A binder at this site had to grip a mixed surface, where helices and strands meet loops and a largely polar C-terminal tail. Such a surface offers nonpolar side chains to bury, but also backbone groups that need hydrogen-bond partners once water is displaced. The target was a response regulator receiver domain-containing protein from Algoriphagus, possibly represented by a single domain, and the binder was an antibody Fv. All structures and binding changes came from computational prediction, and none was measured in the laboratory.

Target sequence: MKIKLLIIDDDKVSLLIAEKFLIVSGIKKIVQEILIFNKPIDALKLLFAAEDNDEMCQLWILLDINMPKISGWDFLNRVESVDLKKDVKVIMLTSSISEEDKNRAASYNSVYGYISKPLDMDKCNEIKQIILNSENGI

Starting Fv: VH: QVQLVQSGAEVKKPGSSVKVSCEASGVTSNRYSNSWVRQAPGQGLEWMGGIYLKFDIINYAQKFQGRVTITADGLTSTVYMELSRLRSEDTAVYFCARGVPTPRRRKSSNQIWGQGTMVTVSA VL: DIQMTQSPSSLSASVGDRVTITCRASQSIFRLLNWYQQKPGKAPSLLIFSGYILLSGVPSRFSGSGSGTDFTLTISSLQPEDFATYYCQQYFNPVYTFGQGTKVEIK

Predicted structure:
Amino acid sequence: MKIKLLIIDDDKVSLLIAEKFLIVSGIKKIVQEILIFNKPIDALKLLFAAEDNDEMCQLWILLDINMPKISGWDFLNRVESVDLKKDVKVIMLTSSISEEDKNRAASYNSVYGYISKPLDMDKCNEIKQIILNSENGI
Amino acid sequence: QVQLVQSGAEVKKPGSSVKVSCEASGVTSNRYSNSWVRQAPGQGLEWMGGIYLKFDIINYAQKFQGRVTITADGLTSTVYMELSRLRSEDTAVYFCARGVPTPRRRKSSNQIWGQGTMVTVSA
Amino acid sequence: DIQMTQSPSSLSASVGDRVTITCRASQSIFRLLNWYQQKPGKAPSLLIFSGYILLSGVPSRFSGSGSGTDFTLTISSLQPEDFATYYCQQYFNPVYTFGQGTKVEIK
């Protein structure tokens, strides 16, 4: 099983910093590829690409909420649609600490965690554990 | 089709150790965790520990830390659980469990469990 | 380790009854909680993954809900084959824990 990690955030600096923290944390022992997107539409194009038929590929997404044009919520609604053929799992990575946003995120089948910015080594370790534990839950 | 087959029932004396095996048959992957869960007669389930063989990650429940050792052979077909310094309270059925491959379009995880191994600790 | 507390420990109900079992975590586990059914002399069977995702082949009368610390398993119309013990289990951290179980007896 191949795991790809997508990081989606409209702030380019946040993307590069998150990627660096995750690499230093050793996440590449678990995931094979890290892709960063500062425009959620480009990530959606990848998710819905018709030629992707990798049956053993799992996509994990670190997703910001507050993004212009296509919010994290809009993105989640697309991920949950019946039109998506890929296996996709999401961890929210966002500056919002509100219980309302946490509860809303928990209502999405594809969402497995909620991590507040800024990222640090403990939070990177939590992301790694969510990815490891969520494959079968035992 | 993956099946988990555990070693047979054992009767042990207090103070000794037991080593239970769990062999996976069929097409397997070392990517999934392998967990050990026990159940004393008439009691609930207790997670003892687990191993992610591909990543060399082993975790133990605090209650069993220092008494339980989980290992796997180099071929990843068999996982072992050894419990030392046995007491009568360790009389239980010991289960192994792991995830199984699912078609990528399925939205759920799946698990398989071994048949259980009865370990009886008596003088 | 994260404590998982189930309620009730046991219950008796009639065929057709709505049955509700609760599980409380000692800390937030988001929704990373499984529900299992276990019949006497058998290994546990996974019913619900990740709070509310129903496994293939599990009857639709079973449902799960909740997030954070409080979770509920509901059987909307109890059937004779639902006599079993039910367990919740968290997988939020790498040290998994089970609730103590809820025995459901058919009256």

The prefixes H: and L: mark the antibody's heavy and light chains, and unprefixed residues belong to the target. Numbering is sequential along each chain. Each mutant was built on, and compared with, the current lead, initially the starting Fv.

## Mutant 1: L:F30L

In CDR-L1, L:F30 lay against A105, A106, V111, Y112, G113 and Y114. The predicted effect of L:F30L was negative. Leucine no longer reached A105 or Y114, and neighbouring L:R31 lost its hydrogen bonds to the Y108 and N109 backbone. A flat aromatic ring probably covered this patch better than a smaller, branched side chain.

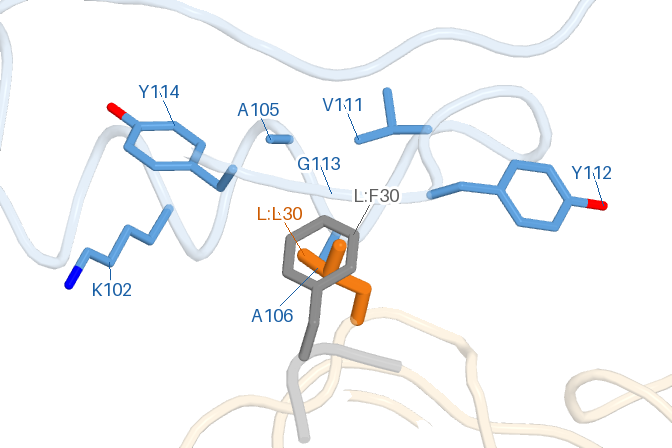
L:F30L beside A105, A106 and V111 to Y114, with the old side chain gray, the new one orange and target residues blue. These views use one predicted model apiece and draw its polar contacts as dashes; the description keeps to bonds found in a majority of the models.

## Mutant 2: H:G99F

H:G99F placed a ring in CDR-H3 where glycine had only grazed N136 and I138. The mutant came out behind in the prediction. Phenylalanine did pack against E135 and N136, but these polar residues may have offered little reward for fitting so much bulk beside the tail.

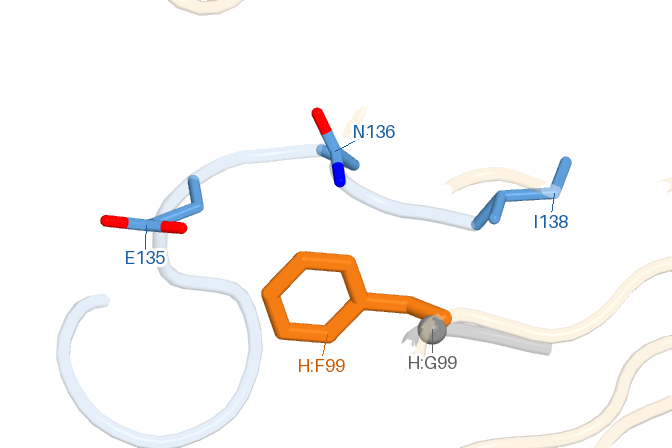
H:G99F near E135, N136 and I138.

## Mutant 3: H:G99E

H:G99E gave the same glycine, at the edge of N136 and I138, an acidic side chain. This was expected to hurt severely, and the complex could not be modelled with confidence. Crowding may again have mattered, perhaps compounded by repulsion from E135.

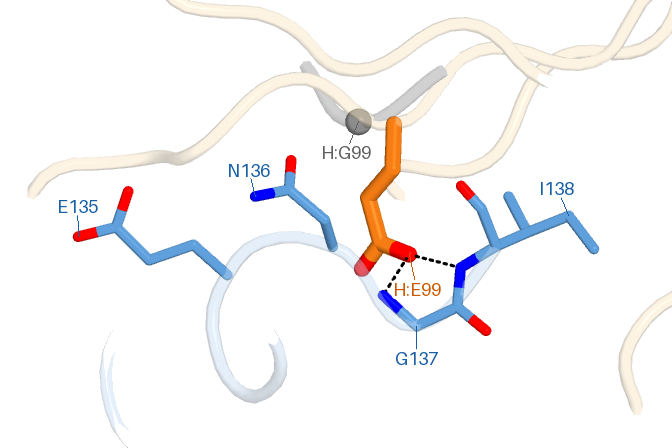
H:G99E with E135 to I138.

## Mutant 4: H:S109A and H:Q111D

H:S109A and H:Q111D both altered CDR-H3. The serine had no lasting target contact, whereas the glutamine hydrogen-bonded to the N136 backbone and packed against I138. The predicted effect was strongly negative, and no reliable binding arrangement emerged. Aspartate is shorter than glutamine and lacks its hydrogen-bond donor, making it the likelier cause, although neither mutation was tested alone.

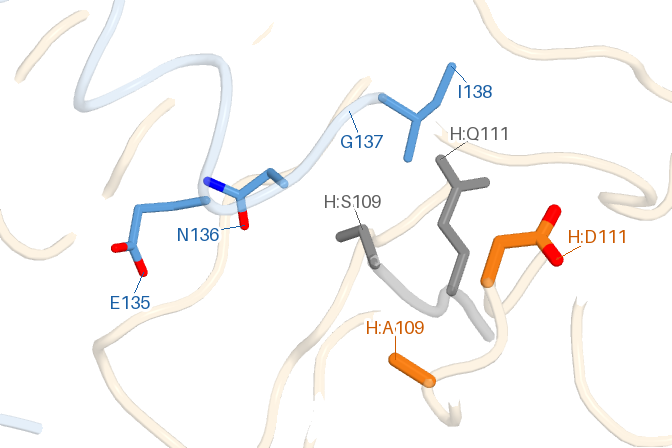
H:Q111D and H:S109A with E135 to I138.

## Mutant 5: L:R31S

L:R31S shortened a CDR-L1 arginine that rested on A106 and N109 and hydrogen-bonded to the backbone of Y108, N109 and V111. The mutation was expected to hurt. Serine made no persistent contact, the antibody shifted, and L:F30 lost A105, A106 and V111. Arginine's reach and multiple donors apparently anchored the loop, and new heavy-chain contacts did not compensate.

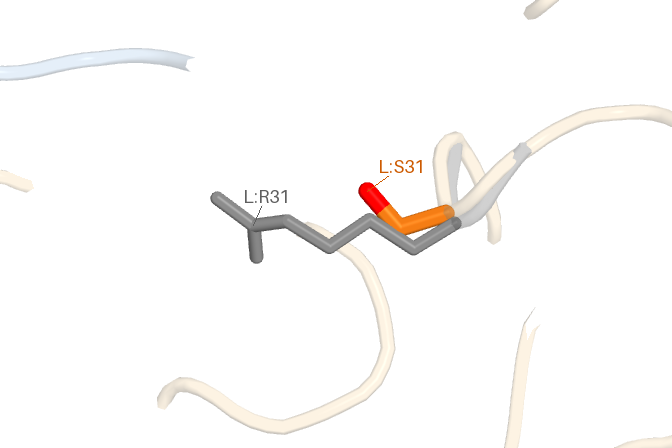
L:R31S, with the old binder superimposed on the new pose and no target residue close enough to draw.

## Mutant 6: H:R104G and L:L32E

H:R104G removed a CDR-H3 arginine that brushed K86 and D87, while L:L32E replaced a CDR-L1 leucine packed against Y112. The pair came out far behind in the prediction. Glycine lay loosely near E55 and M56, and glutamate still met Y112. A charge against that ring may have been costly, as may a more flexible CDR-H3, but the effects could not be separated.

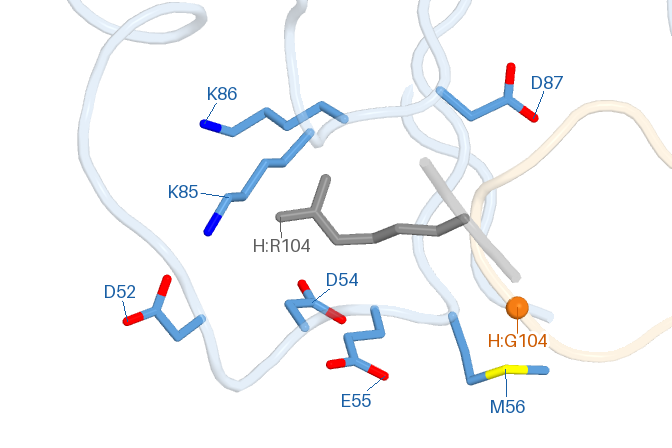
H:R104G with D52, D54 to M56 and K85 to D87.

## Mutant 7: H:F55Y and L:Y91E

H:F55Y added a hydroxyl to a CDR-H2 ring touching I30 and L132. It was paired with L:Y91E in CDR-L3, where tyrosine packed against N133, S134 and G137 and bonded to N133 through its backbone. The predicted effect was negative. H:Y55 kept its neighbours and added K29, whereas L:E91 retained only the backbone bond. Lost packing on the tail was a plausible, though unisolated, cause.

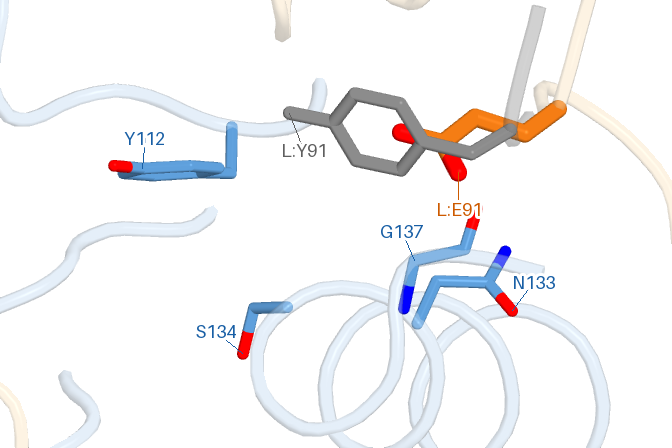
L:Y91E beside Y112, N133, S134 and G137.

## Mutant 8: L:N93G

L:N93G removed a CDR-L3 side chain that had made only slight contact with N133. This mutant came out ahead in the prediction and became the current lead. The backbones of both L:G93 and L:F92 now hydrogen-bonded to N133, suggesting that glycine's conformational freedom let the loop settle around it.

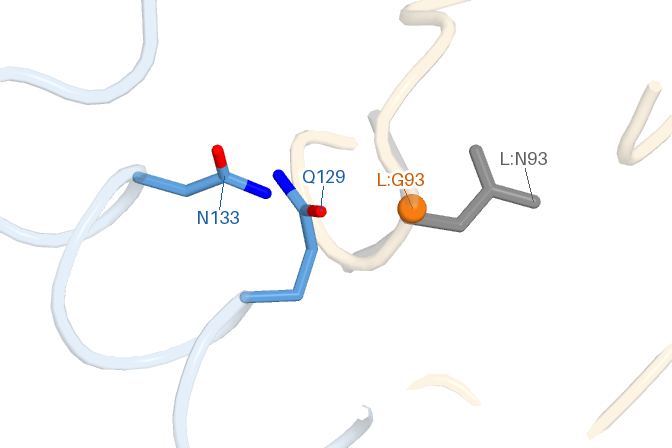
L:N93G near Q129 and N133.

## Mutant 9: H:G99A and L:F92G

H:G99A added a methyl group where glycine skirted N136 and I138. In CDR-L3, L:F92G removed a phenylalanine that packed against E126 and made a backbone bond to N133. Together they were expected to hurt. Alanine touched N136, while L:G92 kept only marginal contact with N133. Either could have been responsible, though the result fitted the other substitutions at H:G99.

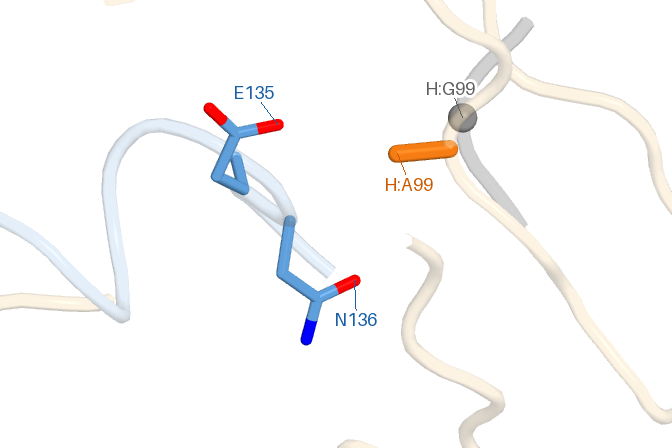
H:G99A beside E135 and N136.

## Mutant 10: H:Y52L

In CDR-H2 of the current lead, H:Y52 packed against L132 and hydrogen-bonded to its backbone and to N133. The predicted effect of H:Y52L was positive, and the mutation was carried forward. Leucine kept only the L132 packing, and the L:G93 bond to N133 lapsed. However, H:S33 and L:Y96 gained bonds to S134, and the H:V100 backbone gained one to N136. The smaller side chain may have let the tail seat more comfortably.

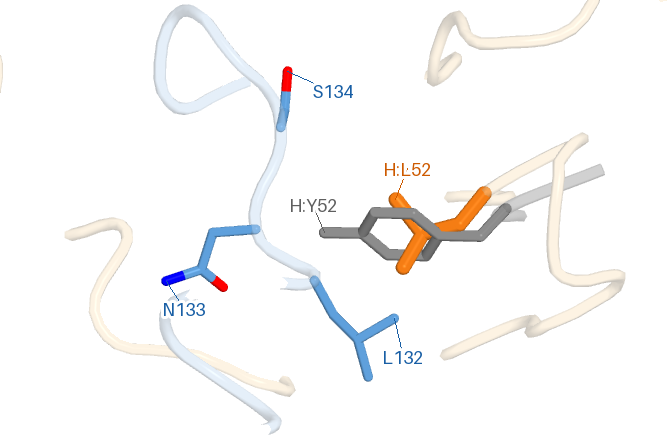
H:Y52L with L132, N133 and S134.

## Mutant 11: L:F49S

The framework residue L:F49 bore on Y112 and N136. Its replacement, L:F49S, came out behind in the prediction. Serine held neither contact, and the backbones of H:V100 and H:N110 lost their bonds to N136. The ring had probably supported the tail while covering Y112.

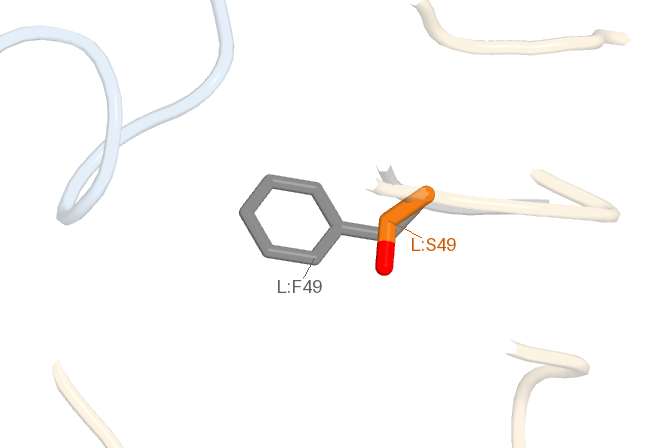
L:F49S, with the old binder overlaid on the new pose and no target residue near enough to show.

## Mutant 12: H:F55Y and L:Y52H

H:F55Y returned, at a ring now touching I3, I30 and L132. It was combined with L:Y52H in CDR-L2, where tyrosine packed against S107 and hydrogen-bonded to the S107 to N109 backbone and the N109 side chain. The pair was expected to help, and both entered the current lead. H:Y55 gave up I3 but gained a bond to the I30 backbone, while L:H52 kept the S107 packing and the N109 side-chain bond. The L:G93 bond to N133 also returned. The new hydroxyl may have contributed, but neither mutation could be credited alone.

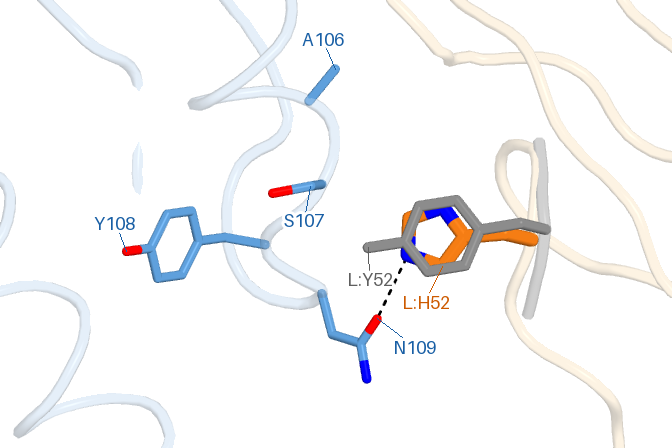
L:Y52H beside A106 to N109.

## Mutant 13: H:R98Q

H:R98Q neutralized a CDR-H3 arginine on the fringe of I138. The predicted effect was neutral, and the mutation was not kept. Glutamine was equally peripheral, suggesting that this charge mattered little. New contacts from H:Y32 to L132 and H:R104 to D87 brought no net advantage.

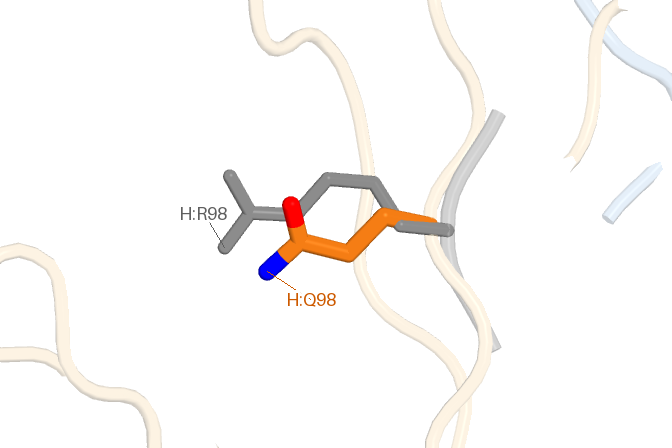
H:R98Q, with no target residue close enough to draw.

## Mutant 14: L:F92N

L:F92N put a small polar side chain where phenylalanine met E126 and bonded to N133 through its backbone. The mutant came out about level in the prediction, leaving the current lead unchanged. Asparagine scarcely reached N133, and hydrogen bonds elsewhere were both gained and lost. The ring therefore seemed dispensable in this background.

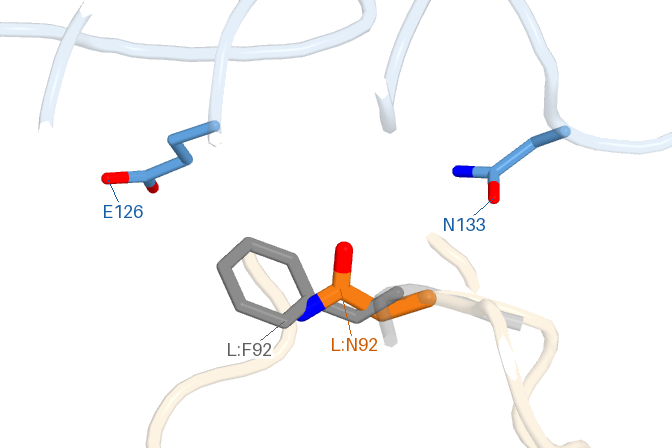
L:F92N near E126 and N133.

## Mutant 15: L:F30Y

L:F30Y added a hydroxyl to the ring spanning A105, A106 and V111 to Y114. The predicted effect was strongly negative. Tyrosine retained only G113, and the heavy chain lost the H:Q111 bond to N136 and the H:W113 packing on I138. Given that leucine also fell short, the patch seemed closely matched to phenylalanine, with little room for a polar tip.

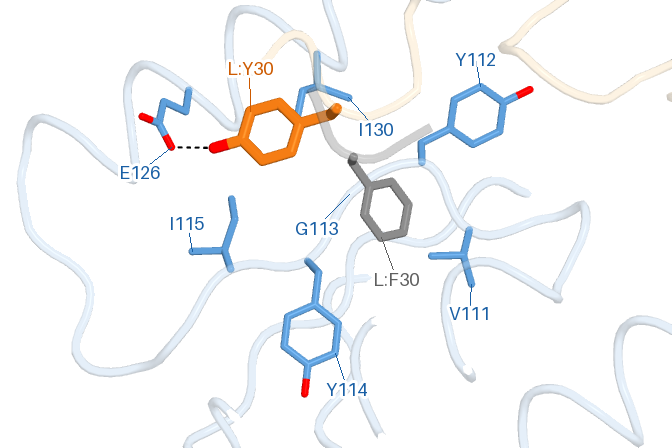
L:F30Y with V111 to I115, E126 and I130.

## What the predictions favored

The best design was mutant 12, carrying L:N93G, H:Y52L, H:F55Y and L:Y52H. It came out far ahead of the starting Fv in the prediction, with a confidently modelled interface.

Final Fv: VH: QVQLVQSGAEVKKPGSSVKVSCEASGVTSNRYSNSWVRQAPGQGLEWMGGILLKYDIINYAQKFQGRVTITADGLTSTVYMELSRLRSEDTAVYFCARGVPTPRRRKSSNQIWGQGTMVTVSA VL: DIQMTQSPSSLSASVGDRVTITCRASQSIFRLLNWYQQKPGKAPSLLIFSGHILLSGVPSRFSGSGSGTDFTLTISSLQPEDFATYYCQQYFGPVYTFGQGTKVEIK

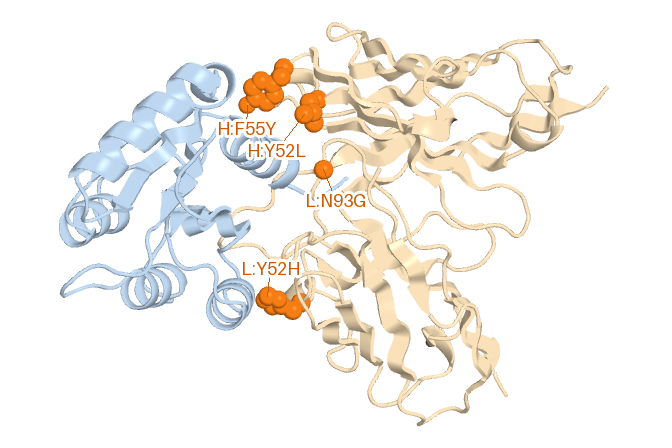
The final complex, with the target pale blue, the binder pale orange and side chains that differ from the start as orange spheres.

The predictions favored a binder that held both the A105 to Y114 patch and the tail. The patch called for phenylalanine at L:30 and the long hydrogen-bond donor arginine at L:31, with nonpolar L:L32 and L:F49 covering Y112. Along the tail, the favored design kept glutamine at H:111 for the N136 backbone, tyrosine at L:91 for packing, and glycine at L:93 beside N133. Leucine at H:52 suited L132, and H:Y55 and L:H52 were favored as a pair. H:R98 and L:F92 each tolerated a neutral polar replacement.

The predictions argued against shrinking L:F30, L:R31 or L:F49, adding a hydroxyl to L:F30, or giving H:G99 a side chain. Every mutant that introduced an acidic residue at this interface also fell behind, although most carried a second mutation.